# Side-chain changes in an antibody Fv modelled against glutaredoxin

Target, glutaredoxin from Thermodesulfobacteriota: MLNRHTLPPERVADARKESLAGEEAWKLLAGAREILVAKGKTYQVFDPRTDSKEAILAQALGRTGNLRAPTLRIGDRLLVGFSDSLYSQLVE

Starting Fv (VH and VL, each numbered sequentially): VH: EVQLVESGGGLVQPGGSLRLSCAASGFTYRIYNSHWVRQAPGKGLEWVASISGNGDSTSYADSVKGRFTISADTSKNTAYLQMNSLRAEDTAVYYCARSTRNRVDFSGQQLHIFQYWGQGTLVTVSS VL: DIQMTQSPSSLSASVGDRVTITCRASQSDDLFVAWYQQKPGKAPKLLIYSDDELHSGVPSRFSGSRSGTDFTLTISSLQPEDFATYYCQQQTYFPLTFGQGTKVEIK

Predicted starting complex, target first:
């Protein structure tokens, strides 16, 4: 659970400016301690050291094979597909 | 390929005991929650018990509390249901099912999505 | 405990018909619902989870929706292989509960 005293989120992927795909997307994802992937009204939590690359990419990449936007970094966590409104719901 | 295989069903007299097993293979996530769901002949589905993938948390339907015990052996990728003090109304096909433990709503509540099912094992409790 | 009241208990329809099955949760609109198909002698099969998310490999004629505590499974154009019993399940709070089932028969 994120705390209001944590570091502010850093936007890592923007729909218009960052197009991370394939191994570049995986390099970013694999470096995280924890990956949260938004899925409708829920999210999935992955640990890249123990969950399979294929399972993570199946959820974190969009139909074009690019990392879903927006993607936020908070410390060593990545939040994939988290709009500002979804992030607000998570930290409330 | 993901598979769940139940075993241990059979005919038992009222008051008897039976232990069901659910062996799993082919899963890509590290931790799954395990569940037992039963279906009496001609009837609907009834959730029976659940255990978290690391074994820390268990839950039971009121109809089986105190009589049934769910457990898991992660080294064997197998879940178990120990059924004691069996009654005629426990007669059913028992399915094992698995859900990922990592799907969460935004309030932090885990969702139990029964994505994987075994083919079931029949338990008959009869004199 | 959250009761799931499923209706109708059975229905008869023709190939090509639109079929709608409803579940109502007895309380709370902060839960999620899954839908399962079960054919005679077989284990249940997941169709829809999280109210409206289609499970991989399930034909697009199946869809789910919700309005408050009312949840709906729709088959847009019934096919012969859709003859089965359908169950809703609330997937959020223990005890996990199923609806009573809806048997769909082809007329």
């Amino acid at each position: 659970m994120l705390n209001r005293h944590t570091l502010p989120p850093e936007r890592v992927a923007d729909a218009r400016k960052e197009s991370l795909a394939g191994e570049e997307a995986w390099k970013l994802l694999a470096g995280a301690r924890e990956i949260l992937v938004a899925k409708g009204k829920t999210y999935q939590v992955f640990d890249p050291r123990t969950d399979s690359k294929e399972a993570i990419l199946a959820q974190a990449l969009g139909r074009t094979g690019n990392l879903r936007a927006p993607t936020l970094r908070i410390g060593d966590r990545l939040l994939v597909g988290f709009s500002d409104s979804l992030y607000s719901q998570l930290v409330e | 390929e993901v598979q769940l295989v139940e075993s241990g069903g059979g005919l038992v007299q009222p008051g008897g005991s039976l232990r069901l097993s659910c062996a799993a293979s082919g899963f890509t996530y590290r931790i799954y929650n395990s569940h037992w769901v039963r279906q009496a002949p001609g009837k609907g589905l009834e959730w029976v018990a659940s255990i978290s993938g690391n074994g820390d948390s268990t839950s039971y339907a009121d109809s089986v509390k105190g009589r049934f015990t769910i457990s898991a052996d992660t080294s064997k990728n197998t879940a178990y249901l120990q059924m004691n003090s069996l009654r005629a109304e426990d007669t059913a096909v028992y399915y094992c099912a698995r859900s990922t433990r990592n799907r969460v709503d935004f309030s932090g509540q885990q969702l139990h999505i029964f994505q994987y099912w075994g083919q079931g094992t029949l338990v008959t409790v009869s004199s | 405990d959250i009761q799931m009241t499923q209706s109708p208990s059975s229905l008869s329809a023709s190939v090509g018909d639109r079929v709608t099955i409803t579940c109502r949760a007895s309380q709370s609109d902060d839960l999620f619902v899954a839908w399962y198909q079960q054919k005679p002698g077989k284990a249940p099969k997941l169709l829809i989870y999280s109210d409206d998310e289609l499970h991989s490999g399930v034909p697009s004629r199946f869809s789910g929706s919700r309005s408050g505590t009312d949840f709906t499974l729709t088959i847009s154009s019934l096919q012969p292989e859709d003859f089965a019993t359908y169950y809703c399940q609330q997937q959020t709070y223990f005890p996990l509960t199923f609806g009573q089932g809806t048997k769909v028969e082809i007329k």

All structures and outcomes described here are model predictions, and none has been tested by experiment.

## CDR-H3 against the target's strand and helix

The first candidate carried VH F106H. In the starting design, this CDR-H3 phenylalanine lay against target K41, T42, Y43, F82, L86 and Q89. Placed in that design, the change was predicted to shift binding unfavorably and was not kept. The complex could not be modelled reliably, but the smaller, more polar histidine was probably a poor match for a largely hydrophobic patch.

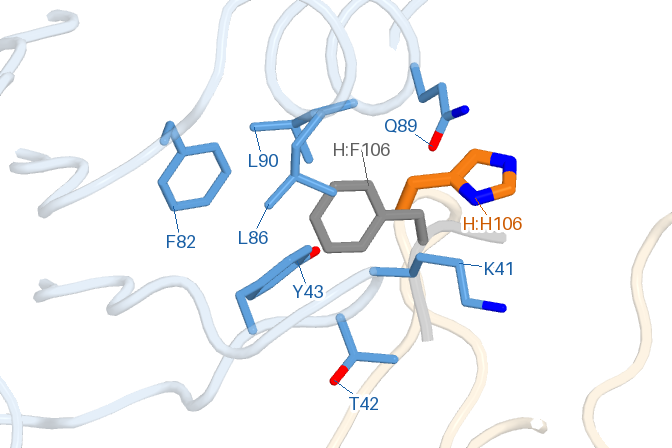
VH F106H with target K41, T42, Y43, F82, L86, Q89 and L90, showing the old side chain in gray, the new one in orange and target residues in blue. Dashes in these pictures mark polar contacts in a single prediction; the text counts only contacts that most of the models share.

The next candidate combined VH N102V with VL D51Y. VH N102 hydrogen-bonded to the backbone of target V45 through both its own backbone and its side chain, while VL D51 made no consistent contact. When the pair was introduced, the predicted complex was weaker, and both changes were dropped. The binding geometry was uncertain. Valine cannot supply asparagine's side-chain hydrogen bond, although either change could have been responsible.

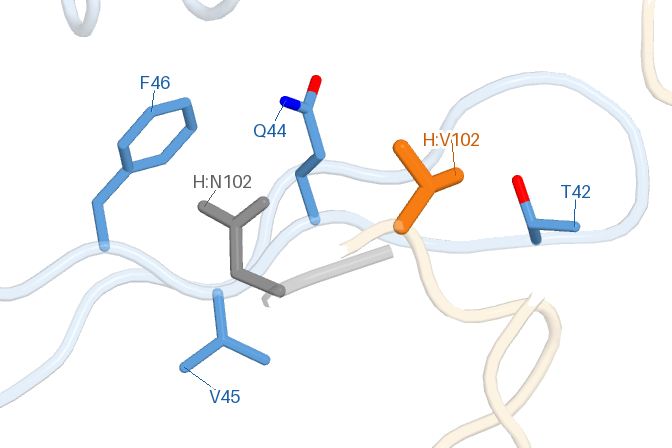
VH N102V, overlaid on the earlier design's pose, with target T42, Q44, V45 and F46.

VH F106I replaced the ring that spanned target Y43, F82 and L86 with a branched aliphatic side chain. In terms of predicted binding, it made the Fv inferior to the working design, and F106 stayed. No dependable pose emerged. Isoleucine is hydrophobic but smaller, and may have covered too little of the patch in this background.

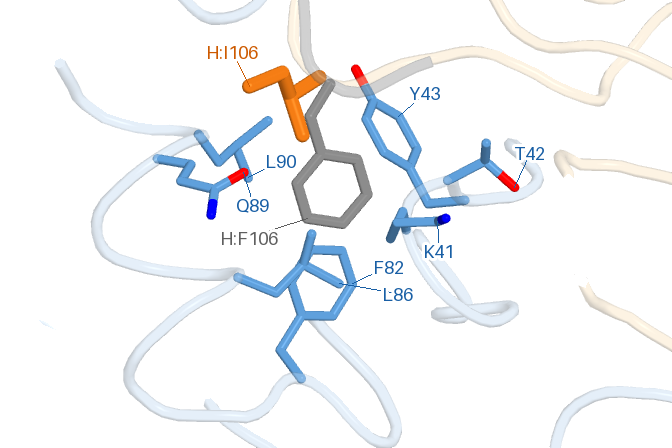
VH F106I with target K41, T42, Y43, F82, L86, Q89 and L90.

VH N102Y/F106H altered both the asparagine bonded to target V45 and the phenylalanine beside target Y43 and L86. This Fv was expected to bind less readily and was set aside. Its placement on the target was unresolved. Because F106H had been unfavorable alone, the result said little about tyrosine at VH 102.

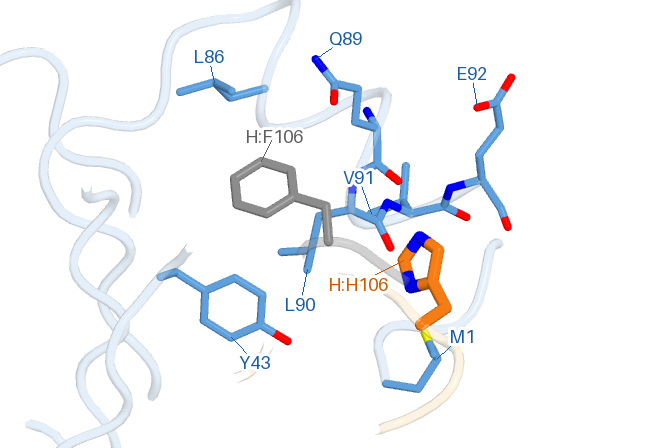
VH F106H from the double change, overlaid on the earlier design's pose, with nearby target residues including Y43, L86, Q89 and L90.

## The VL loops and neighboring CDR-H3 positions

VL S50T changed a CDR-L2 serine that had no regular contact with the target. Placed in the working design, it shifted predicted binding favorably and was carried forward. The threonine just grazed target T42. Its extra methyl group may have filled a small gap beside the strand, although so light a contact gave only a partial explanation.

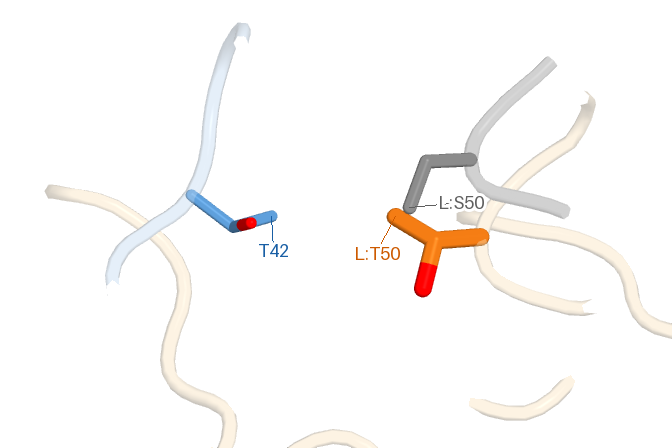
VL S50T with target T42.

VL L31I exchanged a CDR-L1 leucine, which did not engage the target, for its isomer. With this change, the modelled complex was about as tight as before, and the leucine was retained. Isoleucine also stayed clear of the target, so the altered branching presumably had nothing to act on.

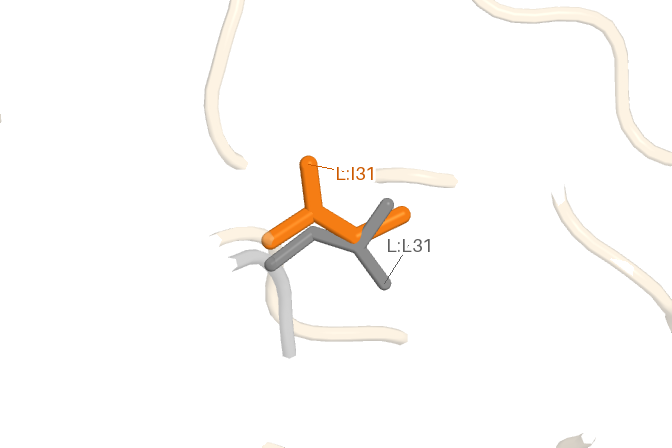
VL L31I, with no target residue close enough to be drawn.

VH F106I was then tested alongside VL T50, in a design where F106 touched target K41, T42, Y43, F82, L86, Q89 and L90. For binding the target, the candidate was predicted to be inferior to the working design and was not adopted. I106 rested against target L86, Q89 and L90 and formed a backbone-to-backbone hydrogen bond with K41. However, it no longer packed against K41, T42, Y43 or F82, and VL F32 also lost touch with K41. In this setting, the lost packing apparently outweighed the new bond.

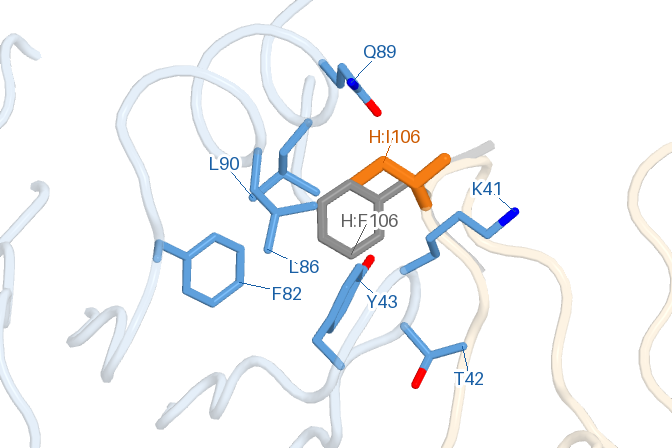
VH F106I with target K41, T42, Y43, F82, L86, Q89 and L90.

VL F32D put a carboxylate in place of the CDR-L1 ring that leaned on target K41 and T42. The resulting Fv was predicted to bind less readily, so F32 was kept. The aspartate found no lasting partner, and the Fv settled in a different position. VH R101 gained a salt bridge to target D51, VH R103 moved its packing from target Q44 to K39, and VH L111 met target T42. Meanwhile, VL E53 lost its packing and salt bridge with target K39. Despite its positive charge, target K41 seemed better served here by a ring against its aliphatic stem than by a short acid.

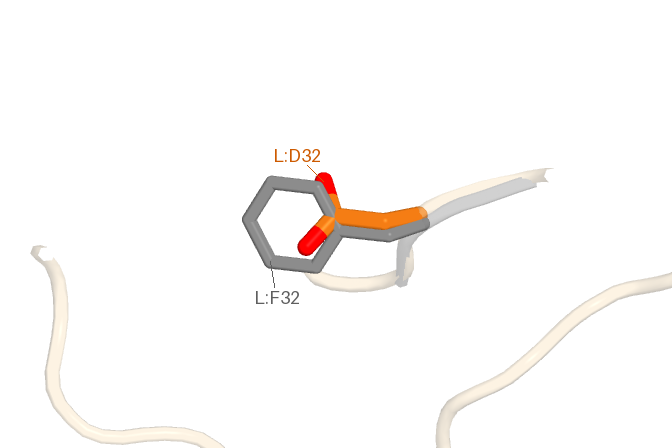
VL F32D, with the old binder overlaid on the new pose and no target residue close enough to be drawn.

VH V104I lengthened a CDR-H3 valine that packed against target Y43 and shared a backbone hydrogen bond with it. In the working design, the change left predicted binding roughly where it was and was not taken up. Isoleucine reproduced the same interactions, suggesting that one more carbon was too little to reach new surface.

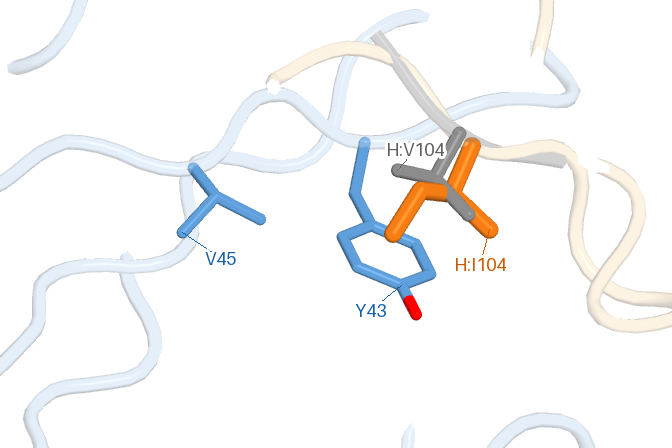
VH V104I with target Y43 and V45.

VL E53W replaced the CDR-L2 glutamate that lay along target K39 and formed a salt bridge with it. When it was introduced, the predicted complex was much weaker, and the change was rejected. No reliable arrangement of the partners was obtained. Tryptophan removed the charge pairing and added considerable bulk, either of which could have been costly beside the lysine.

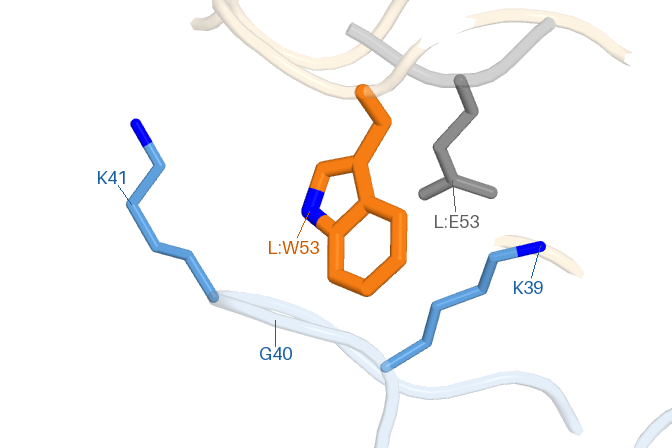
VL E53W with target K39, G40 and K41.

## CDR-H3 around target Y43

VH V104F introduced an aromatic ring where valine had contacted target Y43 through both side chain and backbone. In predicted binding, this candidate was far superior to the working design and replaced it. F104 kept the backbone hydrogen bond and the packing with Y43 while extending to target V45, and VH L111 came to rest against target T42. Alternate residues of a strand point the same way, so Y43 and V45 offered a shared surface. The ring probably bridged it in a way that valine and isoleucine could not.

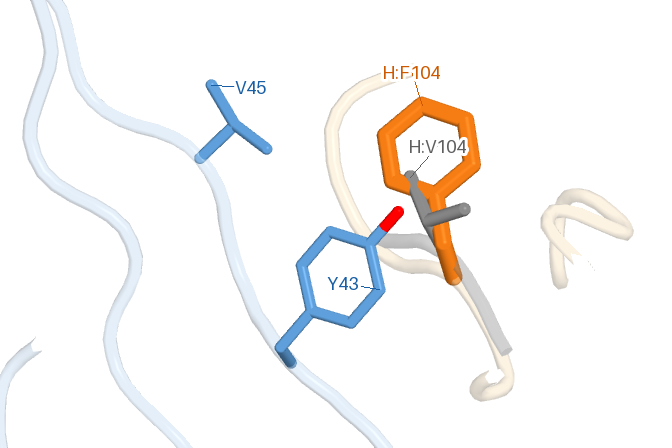
VH V104F with target Y43 and V45.

VH F104N then exchanged the ring lying across target Y43 and V45 for a small amide. The Fv was now expected to bind much less readily, and F104 remained. The candidate had no well-defined pose. Asparagine could in principle still form the backbone bond, so the loss of hydrophobic coverage was the likelier cause.

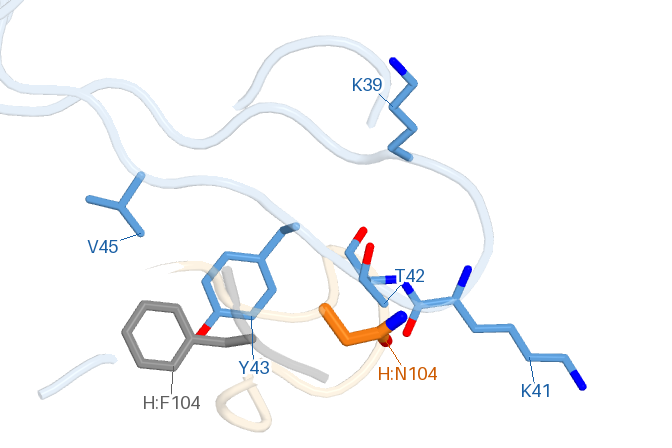
VH F104N, overlaid on the earlier design's pose, with target K39, K41, T42, Y43 and V45.

VH G108A added a methyl group to a CDR-H3 glycine that only brushed target Y43. Placed in the working design, it caused a large unfavorable shift in predicted binding and was discarded. The complex could not be positioned with confidence, and glycine's faint contact did not explain the size of the effect. The loop may have needed a backbone conformation that favors glycine, or lacked room for the methyl group.

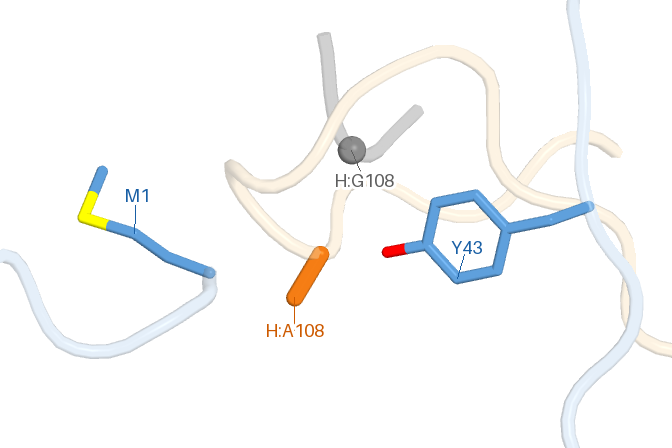
VH G108A with target M1 and Y43.

VH R103L/F106I changed two CDR-H3 residues together. R103 had packed against and hydrogen-bonded to target T42 and Q44, but its positive charge sat close to that of target K39. F106 had covered target K41, T42, Y43, F82, L86 and Q89. With both changes introduced, the predicted complex was tighter, and this candidate became the working design.

L103 lay against target Q44, while I106 made a backbone hydrogen bond to target K41 and contacted Y43, L86, Q89 and L90. Removing the repulsion with K39 may have repaid the loss of arginine's hydrogen bonds. Isoleucine, unfavorable alone in designs with VH V104, may also have fitted better beside L103 and F104, since it now touched Y43. Neither change was tested separately in this background, so the gain could be assigned only to the pair.

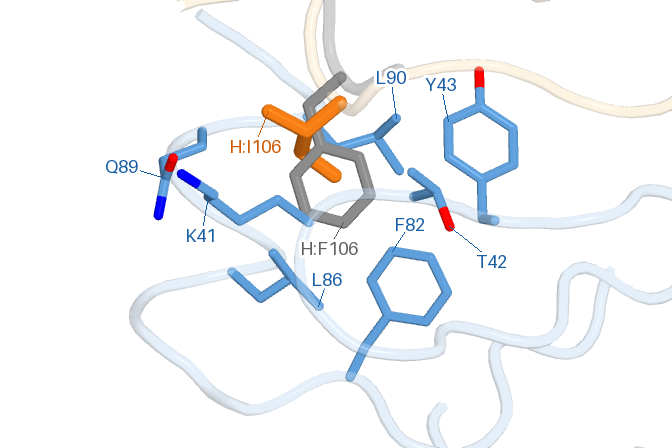
VH F106I from the double change, with target K41, T42, Y43, F82, L86, Q89 and L90.

## The flanks of the interface

VL T50Y enlarged the threonine that by now sat against target T42. In terms of modelled binding, it made the Fv far inferior to the working design, and T50 was retained. The tyrosine reached target K41 as well as T42, but the Fv was displaced. New contacts joined VH I31 to target A55 and VH T100 to target Q44, and VH R101 took over the salt bridge to target D51 from VH R30. The side-chain hydrogen bond from VH N102 to target V45 was lost, as was the backbone bond from VH I106 to target K41. A space suited to threonine was probably too small for tyrosine, which disturbed the pairing of CDR-H3 with the strand.

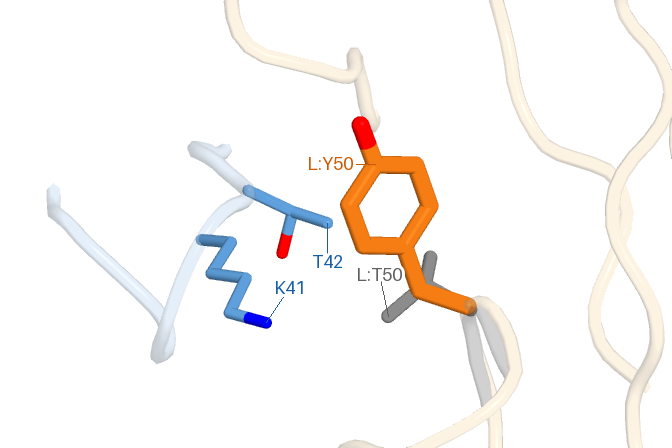
VL T50Y, with the old binder overlaid on the new pose, beside target K41 and T42.

Another candidate paired VH I113T in CDR-H3 with VL H55Y in CDR-L2, where neither original residue made a persistent target contact. The Fv was predicted to bind about as before, and neither change was carried forward. Both new side chains also stayed off the target, which likely accounted for the neutral result.

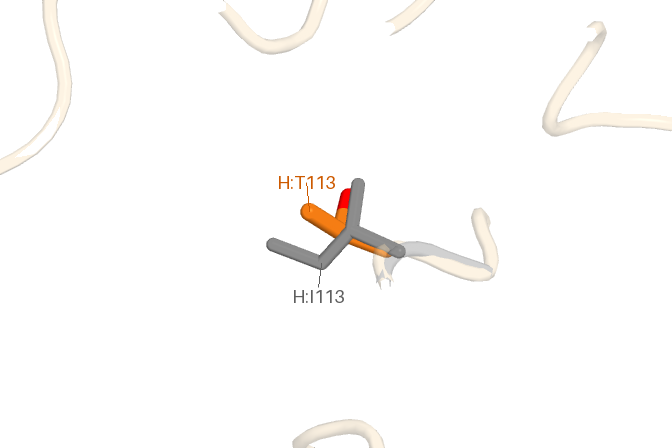
VH I113T from the double change, with no target residue close enough to be drawn.

VH S34T added a methyl group to a CDR-H1 serine lying outside the contact surface. In the working design, it left computed binding essentially unchanged and was not kept. The threonine did not reach the target. VL F32 lost its contact with target K41, evidently at little cost here.

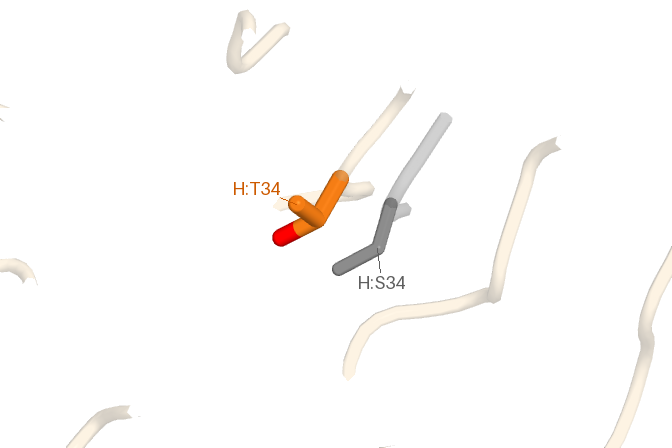
VH S34T, with no target residue close enough to be drawn.

VL L31I was revisited in the current background, where the leucine still had no steady partner on the target. When it was introduced, the predicted complex was little different, and L31 stayed. Isoleucine again made no sustained contact, consistent with a position outside the interface.

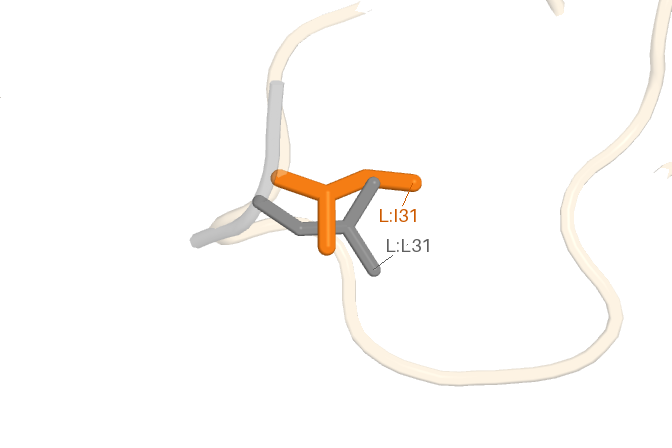
VL L31I, with no target residue near enough to be shown.

## The resulting interface

The best design carried VH R103L/V104F/F106I and VL S50T. It had a confidently modelled interface and was predicted to bind far better than the starting Fv.

Final Fv: VH: EVQLVESGGGLVQPGGSLRLSCAASGFTYRIYNSHWVRQAPGKGLEWVASISGNGDSTSYADSVKGRFTISADTSKNTAYLQMNSLRAEDTAVYYCARSTRNLFDISGQQLHIFQYWGQGTLVTVSS VL: DIQMTQSPSSLSASVGDRVTITCRASQSDDLFVAWYQQKPGKAPKLLIYTDDELHSGVPSRFSGSRSGTDFTLTISSLQPEDFATYYCQQQTYFPLTFGQGTKVEIK

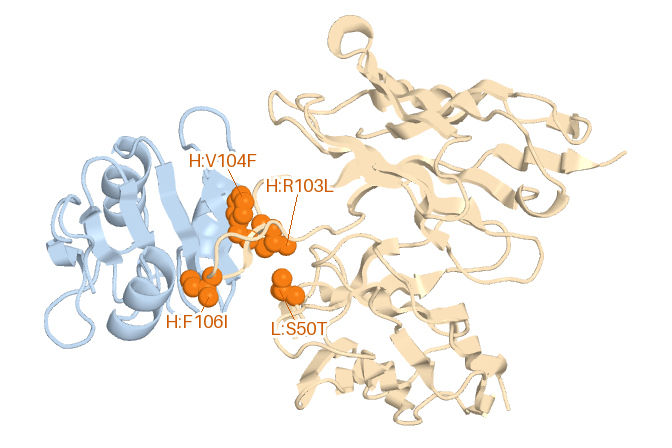
The whole final complex, with the target in pale blue, the Fv in pale orange and the side chains that differ from the start as orange spheres.

The predictions favored a CDR-H3 that followed the target from K41 to V45, with backbone hydrogen bonds from VH 102, 104 and 106 to V45, Y43 and K41, respectively. Asparagine at VH 102 added a side-chain bond to V45, although it was never changed alone. The clearest preference was for phenylalanine at VH 104, spanning target Y43 and V45. VH 106 called for a hydrophobic side chain against target Y43 and the helix bearing L86 and Q89. Phenylalanine was preferred to isoleucine there in the early designs, and isoleucine was favored only together with VH L103, in the presence of F104.

Around this core, the models favored a ring at VL 32 over target K41 and T42, a compact threonine at VL 50 beside T42, and an acid at VL 53 facing target K39. VH R30, paired with target D51, and VH L111, against target T42, completed the interface but were not varied.

The predictions argued against polar side chains at VH 104 and 106, even a methyl group at VH 108, an acid at VL 32, and bulky aromatics at VL 50 or 53. A positive charge near target K39 was a possible further liability. Changes at VL 31 and 55 and at VH 34 and 113, which did not reach the target, offered no predicted gain.